# Reading a minibinder's interface with a helix-turn-helix regulator

The target is a helix-turn-helix transcriptional regulator from Actinomycetes, or possibly one domain of it.

Target sequence: MRTALGRRLRSHREGQRRTLRDVSGSARVSLGYLSEIERGQKEASSELLSSICDALDLELADLLAETSDELRGPVDSSDLPAAQRLAEAPVLEAVDALIAA

Starting binder sequence: SRHSPEVIEAVAEELEEGQRFAIVFNEVFGNEEAMRSFVKRHVKRLMEALEKGEIKTAKEAREMGKRIRKETLEETLKELEN

Structure prediction before any mutation:
């Protein structure tokens, strides 16, 4: 999860040809902190993640969507069983209603 | 009154995408109550759009799914601030 999020952030920064120094300065975080987030070594708070997204001219919703797309692979469903169970019931009920109609 | 199989399948895919999005949200922010709230709102809005006839093609389902995820995220984050 953190690694996928960090890869998306790094991809956006490098795609804009910006340095860690430039982006960390704009987001008002240390260079080392941003580097660790990009490598999946630290979790960012919602406030800091929003600041990094603002610095990259990126919407947080788009970042989360890109990260979720990377998790579609056959490998990662086993890593999130408890959180998946908490989110499943309303989705399963809606899908069942669609099919039963 | 029934929707085409392609629309039903696309809406089901968007419901599942919303579930994955919510799981990513919880992993990033560590808030299960907000994740559950997100899921409930996302499901409600998507099913309402389908019932109101605002989704007539698979492409419209995917576009509406993206819009609803963004709107629901914004509302969920705003509630965390309060």
């Amino acid at each position: 999860m953190r690694t996928a999020l960090g890869r998306r952030l790094r991809s956006h920064r490098e795609g804009q040809r910006r340095t860690l120094r430039d982006v960390s300065g704009s987001a008002r975080v240390s260079l080392g902190y941003l580097s660790e987030i990009e490598r999946g070594q630290k979790e960012a708070s919602s406030e800091l993640l929003s600041s990094i997204c603002d610095a990259l001219d990126l919407e947080l919703a788009d970042l989360l969507a890109e990260t979720s797309d990377e998790l579609r692979g056959p490998v990662d469903s086993s890593d999130l069983p408890a959180a998946q169970r908490l989110a499943e019931a309303p989705v399963l009920e809606a899908v069942d209603a669609l099919i039963a109609a | 009154s029934r929707h085409s199989p392609e629309v039903i399948e696309a809406v089901a895919e968007e419901l599942e995408e919303g579930q994955r999005f919510a799981i990513v949200f919880n992993e990033v922010f560590g808030n299960e109550e907000a994740m559950r709230s997100f899921v409930k709102r996302h499901v409600k809005r998507l099913m309402e759009a389908l019932e109101k006839g605002e989704i007539k093609t698979a492409k419209e389902a995917r576009e509406m799914g993206k819009r609803i995820r963004k709107e629901t995220l914004e509302e969920t984050l705003k509630e965390l601030e309060n």

Every complex here is a model, and every binding outcome is a prediction drawn from those models rather than a measurement.

## 1. What do Ile8Lys and Val24Ala do to the binder?

Prediction: The mutant is about level with the starting design by the score, so neither mutation is kept.

Both sit in the binder's first helix. Lys8 preserves isoleucine's contact with target Leu98 and adds a hydrogen bond to the backbone of Ala101. The smaller Ala24 retains target Ser68 but gives up Met1 and Thr67. Gains and losses may cancel.

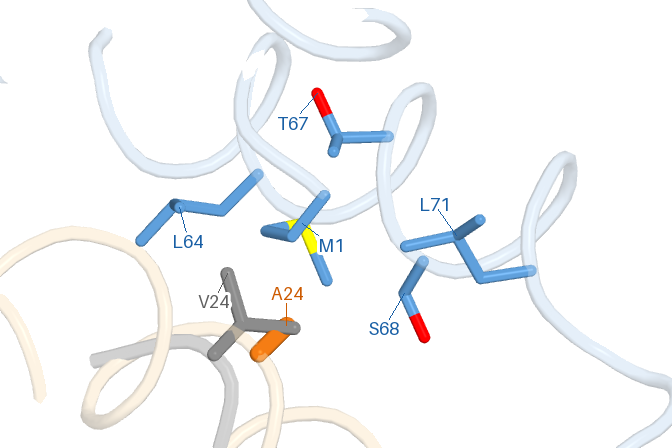
Val24Ala near target Met1, Thr67 and Ser68, with the old side chain gray, the new one orange and target residues blue. These views use one predicted model apiece and draw its polar contacts as dashes; some don't hold up in repeat predictions, and the text doesn't count them.

## 2. How does the binder take Phe21Val, Val24Ala and Glu32Leu?

Prediction: By the score, this mutant is far superior, and it becomes the current lead.

In helix 1, position 21 moves from target Leu64 and Ala65 to Ala61, while Ala24 only grazes the surface. In helix 2, Leu32 rests against target Ala83 and Leu86, a nonpolar patch that glutamate hardly reached.

The pose shifts. Binder Phe25 meets target Leu64, Glu27 replaces Glu17 as the salt-bridge partner of target Arg72, and the like-charge pairings of binder Glu17 and Arg20 disappear. Smaller side chains may permit a better fit, but no single mutation can be credited.

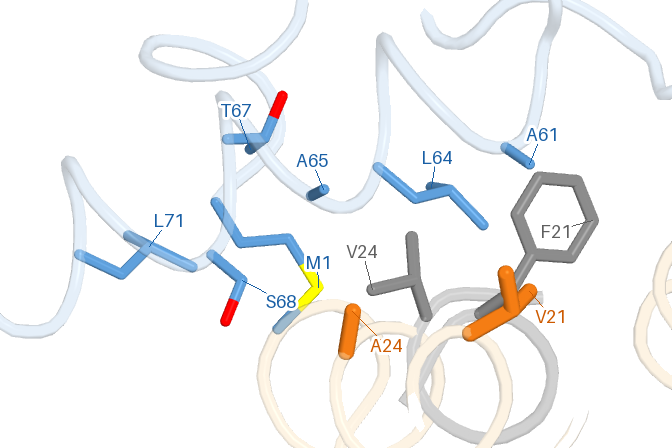
Phe21Val and Val24Ala beside target Ala61, Leu64, Ala65 and Ser68.

## 3. What comes of pairing Ile8Lys with Glu16Tyr?

Prediction: The pair is superior by the score and joins the current lead.

Lys8 again lies along target Leu98, now hydrogen bonding to the backbones of Ile99 and Ala101. Further along helix 1, tyrosine covers target Val91 and Val95, where glutamate only brushed Val91. An aromatic ring plausibly suits these valines better than a charge does, though the two mutations' shares are unknown.

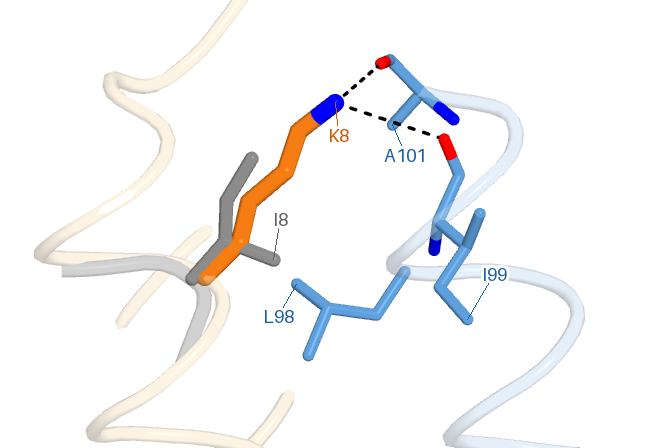
Ile8Lys with target Leu98, Ile99 and Ala101.

## 4. Where do Ala12Val and Glu81Asn take the design?

Prediction: This mutant is inferior to the current lead by the score.

Val12, in helix 1, firms up alanine's faint contact with target Val95. At the end of helix 3, however, Glu81 lay against target Ser45 and Ser46 and hydrogen bonded to the Ser46 backbone. The shorter asparagine scarcely reaches either, which may outweigh the gain.

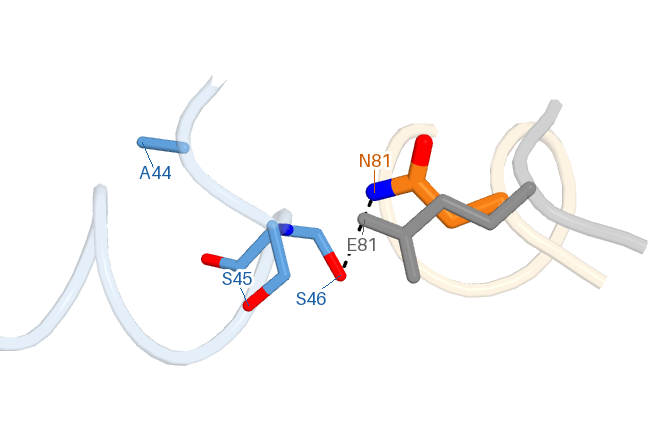
Glu81Asn beside target Ala44, Ser45 and Ser46.

## 5. What happens with Tyr16Ala, Met35Glu and Arg69Met?

Prediction: The score rates the trio inferior, and the current lead stands.

Ala16 loses the ring's contacts with target Val91 and Val95. In helix 2, Glu35 abandons the patch of target Ala83, Leu86 and Ala87 that methionine covered. Met69, in helix 3, gains target Ala61 where arginine only skimmed Glu59, but that probably cannot repay so much lost nonpolar contact.

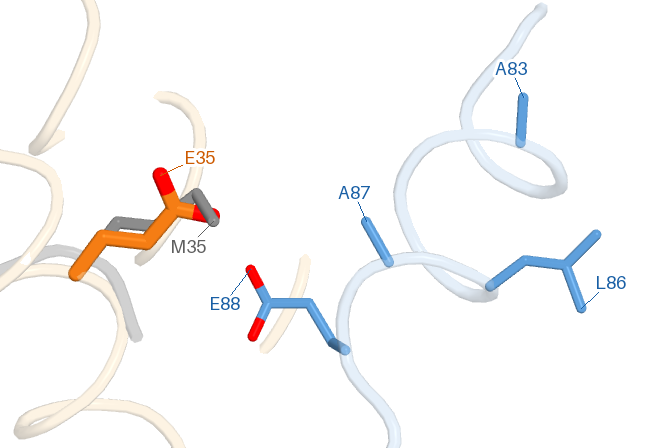
Met35Glu facing target Ala83, Leu86 and Ala87.

## 6. How do Glu27Gln, Lys70Phe and Glu74Arg play out?

Prediction: Together they are inferior by the score.

In helix 1, Gln27 touches target Ser68 and Leu80 but lacks glutamate's hydrogen bond to Ser68. In helix 3, Phe70 trades a salt bridge with target Asp54 for contact with Ser50, and Arg74 drops a hydrogen bond to Ser50 to lean on Ser46. These polar target residues seem to prefer matched partners over simple contact.

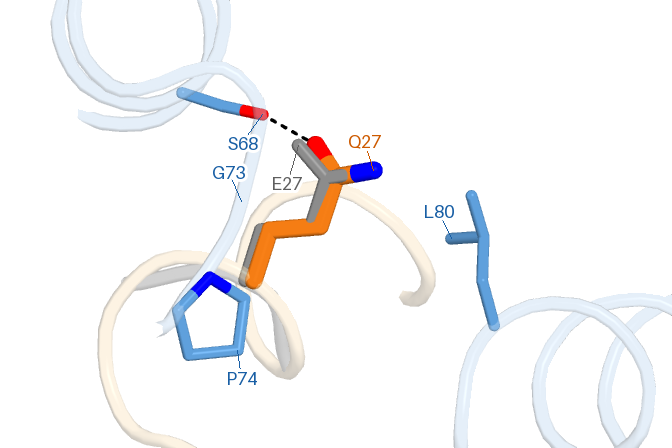
Glu27Gln near target Ser68 and Leu80.

## 7. What follows from Gln19Tyr, Phe29Ile and Met35Leu?

Prediction: By the score, the result is far inferior to the current lead.

Tyr19, in helix 1, keeps target Ala87 and Glu88, exchanges Val91 for Val75 and hydrogen bonds to the Gln84 backbone. Binder Ile29 leaves target Leu64 for Ser46, and Leu35 keeps Ala87 but swaps Ala83 and Leu86 for Gln84. The pose shifts, bringing binder Glu17 near the like-charged target Asp69. The new shapes may fit only by unsettling the wider interface.

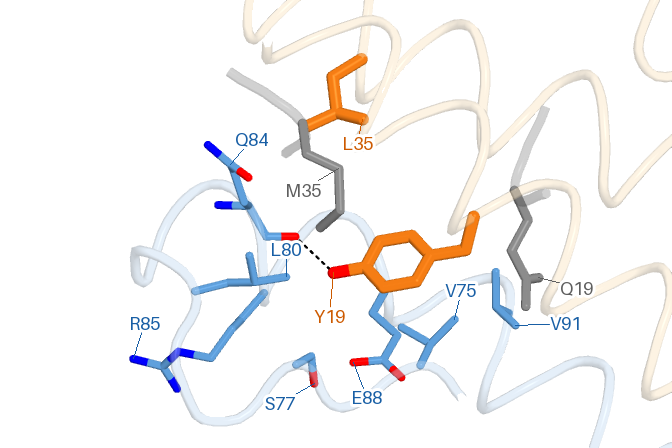
Gln19Tyr and Met35Leu around target Val75, Gln84, Glu88 and Val91.

## 8. What is the effect of Leu15Asn, Arg20Leu and Lys70Glu?

Prediction: The mutant is far inferior by the score.

It has no reliable modeled pose, so any explanation rests on the old contacts. In helix 1, Leu15 sat against target Ala94 and Val95, a poor setting for polar asparagine, while Arg20 hardly touched the target. Lys70Glu puts a negative charge where a positive one paired with target Asp54.

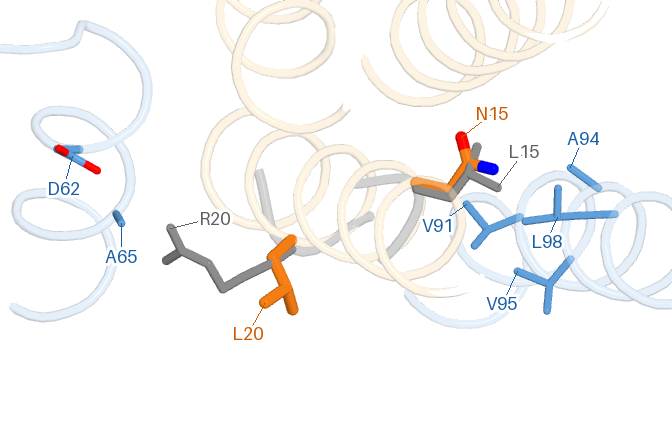
Leu15Asn and Arg20Leu laid onto the earlier design's pose, near target Ala94, Val95, Asp62 and Ala65.

## 9. How does the binder fare with His3Tyr and Arg69Met?

Prediction: Superior by the score, this mutant takes over as the current lead.

In the binder's N-terminal loop, His3 had no stable contact, whereas tyrosine reaches target Ala101. Met69 again settles against target Ala61, although binder Lys66 loses its salt bridge to target Glu59. Added nonpolar contact may explain the gain. Arg69Met also appeared in mutant 5, whose other mutations could have masked a benefit.

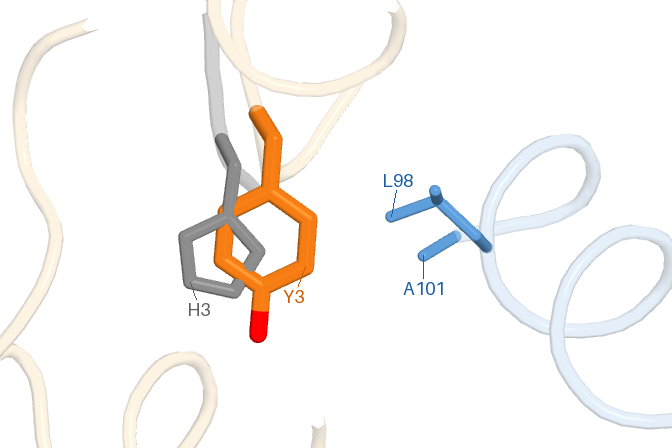
His3Tyr beside target Leu98 and Ala101.

## 10. What do Ala34Gly and Glu81Asn change?

Prediction: The score marks this pair as inferior.

Position 34, in helix 2, makes no lasting contact either way, though glycine can weaken a helix. Asn81 keeps a hydrogen bond to target Ser46 but loses the backbone bond and the snug fit against Ser45 and Ser46. It escapes glutamate's proximity to the like-charged target Glu47, yet binder Lys78 loses its salt bridge to that residue.

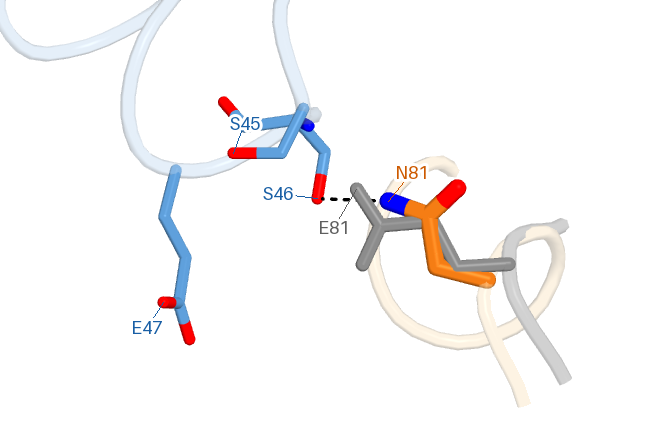
Glu81Asn with target Ser45, Ser46 and Glu47.

## 11. What about Ala12Val with Val39Ile?

Prediction: The score is essentially unchanged, and the current lead stays.

Val12 gains target Val95, where alanine only grazed Leu98. In helix 2, Ile39 keeps target Pro90 and exchanges Ala87 for Val91, which binder Gln19 stops touching. These modestly larger nonpolar side chains seem mostly to redistribute contact.

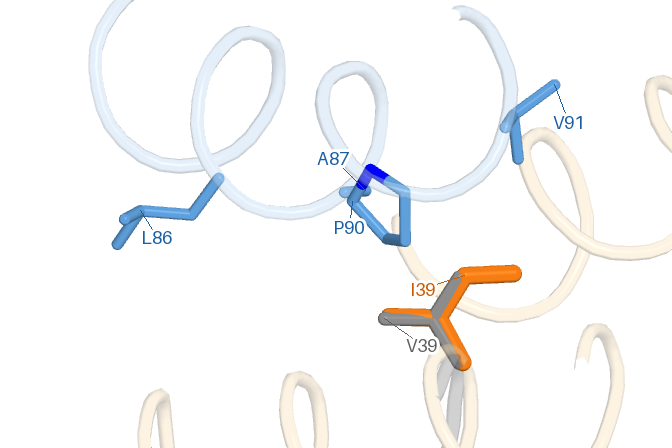
Val39Ile among target Ala87, Pro90 and Val91.

## 12. How do Gln19Leu and Met47Asn affect the design?

Prediction: This combination is far inferior by the score.

Leu19 retains target Ala87 but loses glutamine's contacts with Glu88 and Val91. In helix 2, the short, polar Asn47 only skims target Ala94, which methionine rested against. Both changes loosen the fit along the same target helix, a plausible cause of the drop.

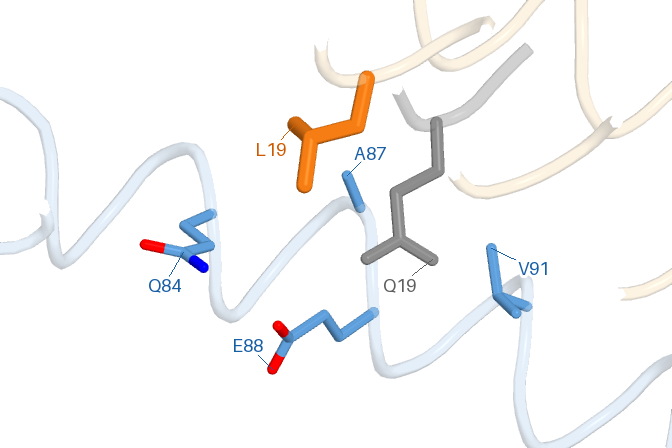
Gln19Leu near target Ala87, Glu88 and Val91.

## 13. What results from Leu15Lys and Glu81Val?

Prediction: Against the current lead, the mutant is far inferior by the score.

Lys15 keeps target Val95 and forms a salt bridge with Asp96, but gives up leucine's contact with Ala94. Val81 cannot hydrogen bond through its side chain and loses hold of target Ser45 and Ser46. The pose shifts, and binder Lys8 leaves target Leu98. The new salt bridge appears to be poor compensation.

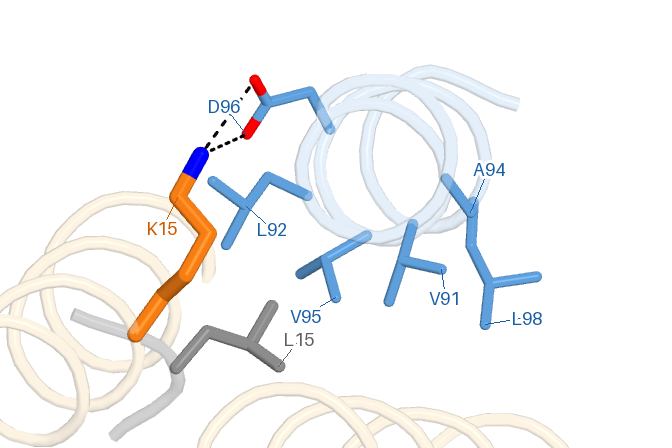
Leu15Lys beside target Ala94, Val95 and Asp96.

## 14. Where do Val28Thr and Glu81Asn leave the binder?

Prediction: The pair comes out far inferior by the score.

In helix 1, Val28 touched target Leu64, Thr67 and Ser68, while threonine keeps only Leu64. Its hydroxyl may be unwelcome where a methyl group fitted. Asn81 makes only glancing contact around target Ser46, and binder Phe25 also loses target Leu64, so the cost may be shared.

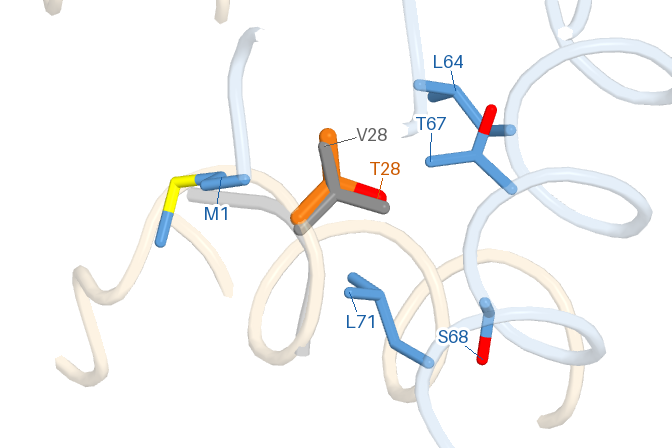
Val28Thr facing target Leu64, Thr67 and Ser68.

## 15. What do Ile23Val and Met69Phe bring?

Prediction: By the score, they yield a far inferior design.

The shorter Val23, in helix 1, keeps target Gln84 but loses Ala87. Phe69 touches target Ala61 as methionine did, while binder Phe25 parts from target Leu64. These modest contact changes do not fully explain so large a fall.

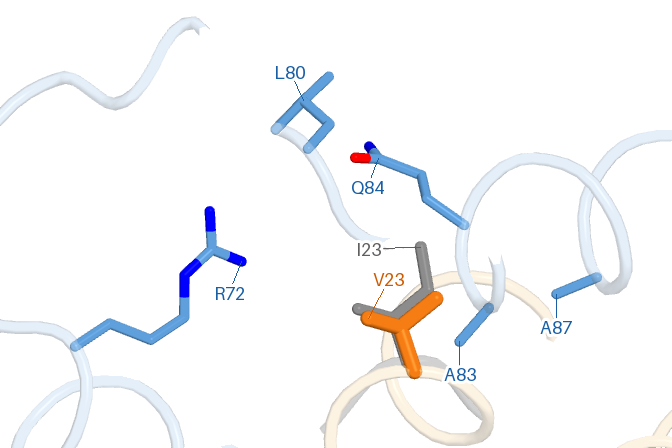
Ile23Val near target Gln84 and Ala87.

## 16. How does the binder respond to Leu15Tyr and Leu73Arg?

Prediction: The score places this mutant far below the current lead.

The model yields no trustworthy pose. Leu15 fitted against target Ala94 and Val95, where tyrosine may be too bulky. Leu73, in helix 3, covered target Leu60, Ala61 and Leu64, a nonpolar surface likely to resist arginine's charge. Either mutation could be responsible.

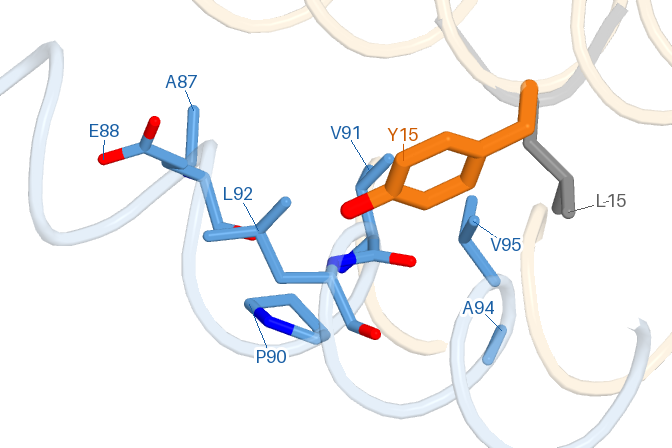
Leu15Tyr laid onto the earlier design's pose, near target Val91, Ala94 and Val95.

## 17. What is the outcome of Phe29Tyr with Leu73Glu?

Prediction: Far inferior by the score, the mutant is set aside.

With its added hydroxyl, position 29 in helix 1 leaves target Leu64 for Met1. Glu73 retains target Leu60 but loses Ala61 and Leu64, and binder Met69 also lets go of Ala61. Alongside mutant 16, this suggests the patch disfavors charge of either sign, though neither mutant isolates position 73.

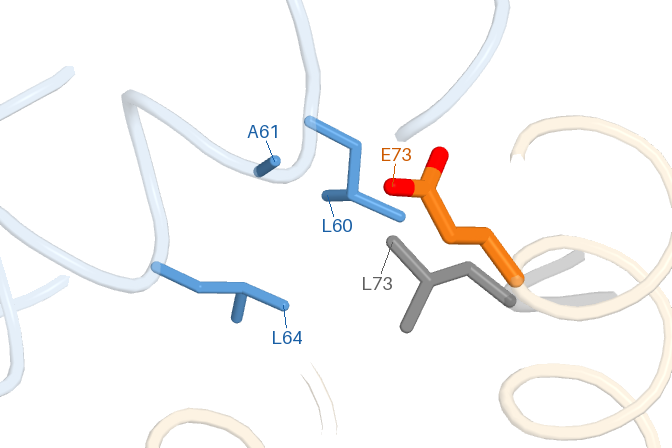
Leu73Glu against target Leu60, Ala61 and Leu64.

## 18. What happens with Asn26Ala, Arg36Lys and Glu81Asn?

Prediction: This mutant is inferior by the score, so the current lead remains.

Position 26, in helix 1, only brushes target Ala83 before and after. Lys36, in helix 2, sits closer against target Leu86 than arginine did. Asn81 keeps just a hydrogen bond to target Ser46, and binder Lys70 loses its salt bridge to target Asp54. Every mutant replacing Glu81 is inferior, which points to its value, although it never changes alone.

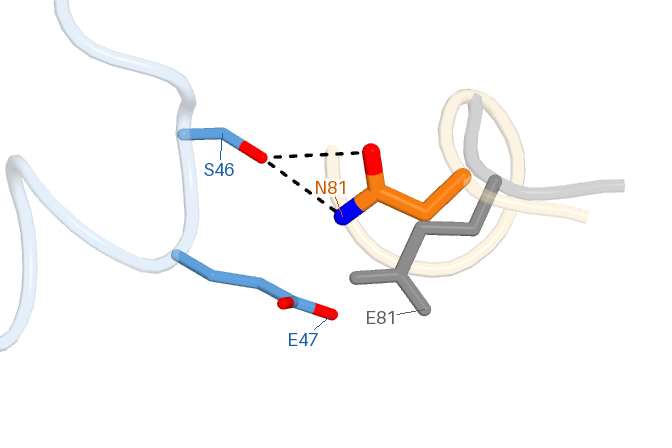
Glu81Asn near target Ser46 and Glu47, with the old binder laid onto the new pose.

## The overall best design

Mutant 9 is the best, far superior to the start by the score and with a confidently predicted interface. It carries His3Tyr, Ile8Lys, Glu16Tyr, Phe21Val, Val24Ala, Glu32Leu and Arg69Met.

Final binder sequence: SRYSPEVKEAVAEELYEGQRVAIAFNEVFGNLEAMRSFVKRHVKRLMEALEKGEIKTAKEAREMGKRIMKETLEETLKELEN

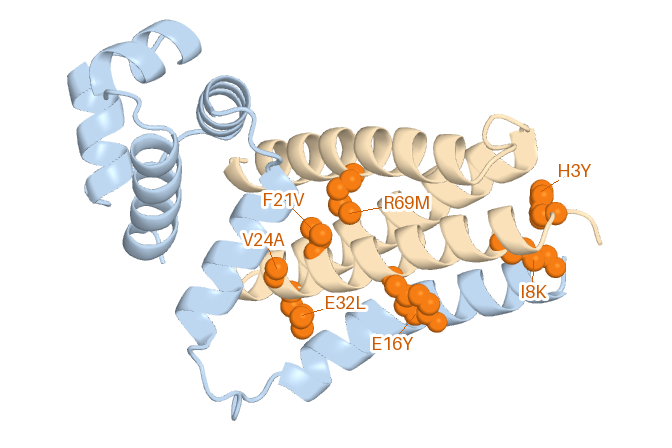
The whole final complex, with the target pale blue, the binder pale orange and side chains that differ from the start as orange spheres.

## What this target wants from a binder

The predictions favor well-fitted nonpolar side chains on two surfaces. Along the target's Ala83 to Leu98 stretch, these are binder Leu15, Ile23, Leu32, Met35, Val39, Val43 and Met47, joined by the ring of Tyr16 and by Gln19. Around target Leu60, Ala61 and Leu64, they are binder Val21, Phe25, Val28, Phe29, Met69 and Leu73, with a small alanine at position 24.

At the margins, the predictions favor matched polar partners: binder Glu27 for target Ser68 and Arg72, Lys70 for Asp54, Glu74 for Ser50, Lys78 for Glu47 and Glu81 for Ser46. Binder Lys8 and Tyr3 engage the target's C-terminal end.

They disfavor charged or polar replacements at binder positions 15, 28, 35, 47 and 73, a shorter side chain at 81, and the loss of lysine at 70. Extra bulk or greasiness is no sure gain, as the mutants carrying Tyr19, Leu19 or Phe69 suggest. Since every mutant combines mutations, these single-position preferences remain inferences.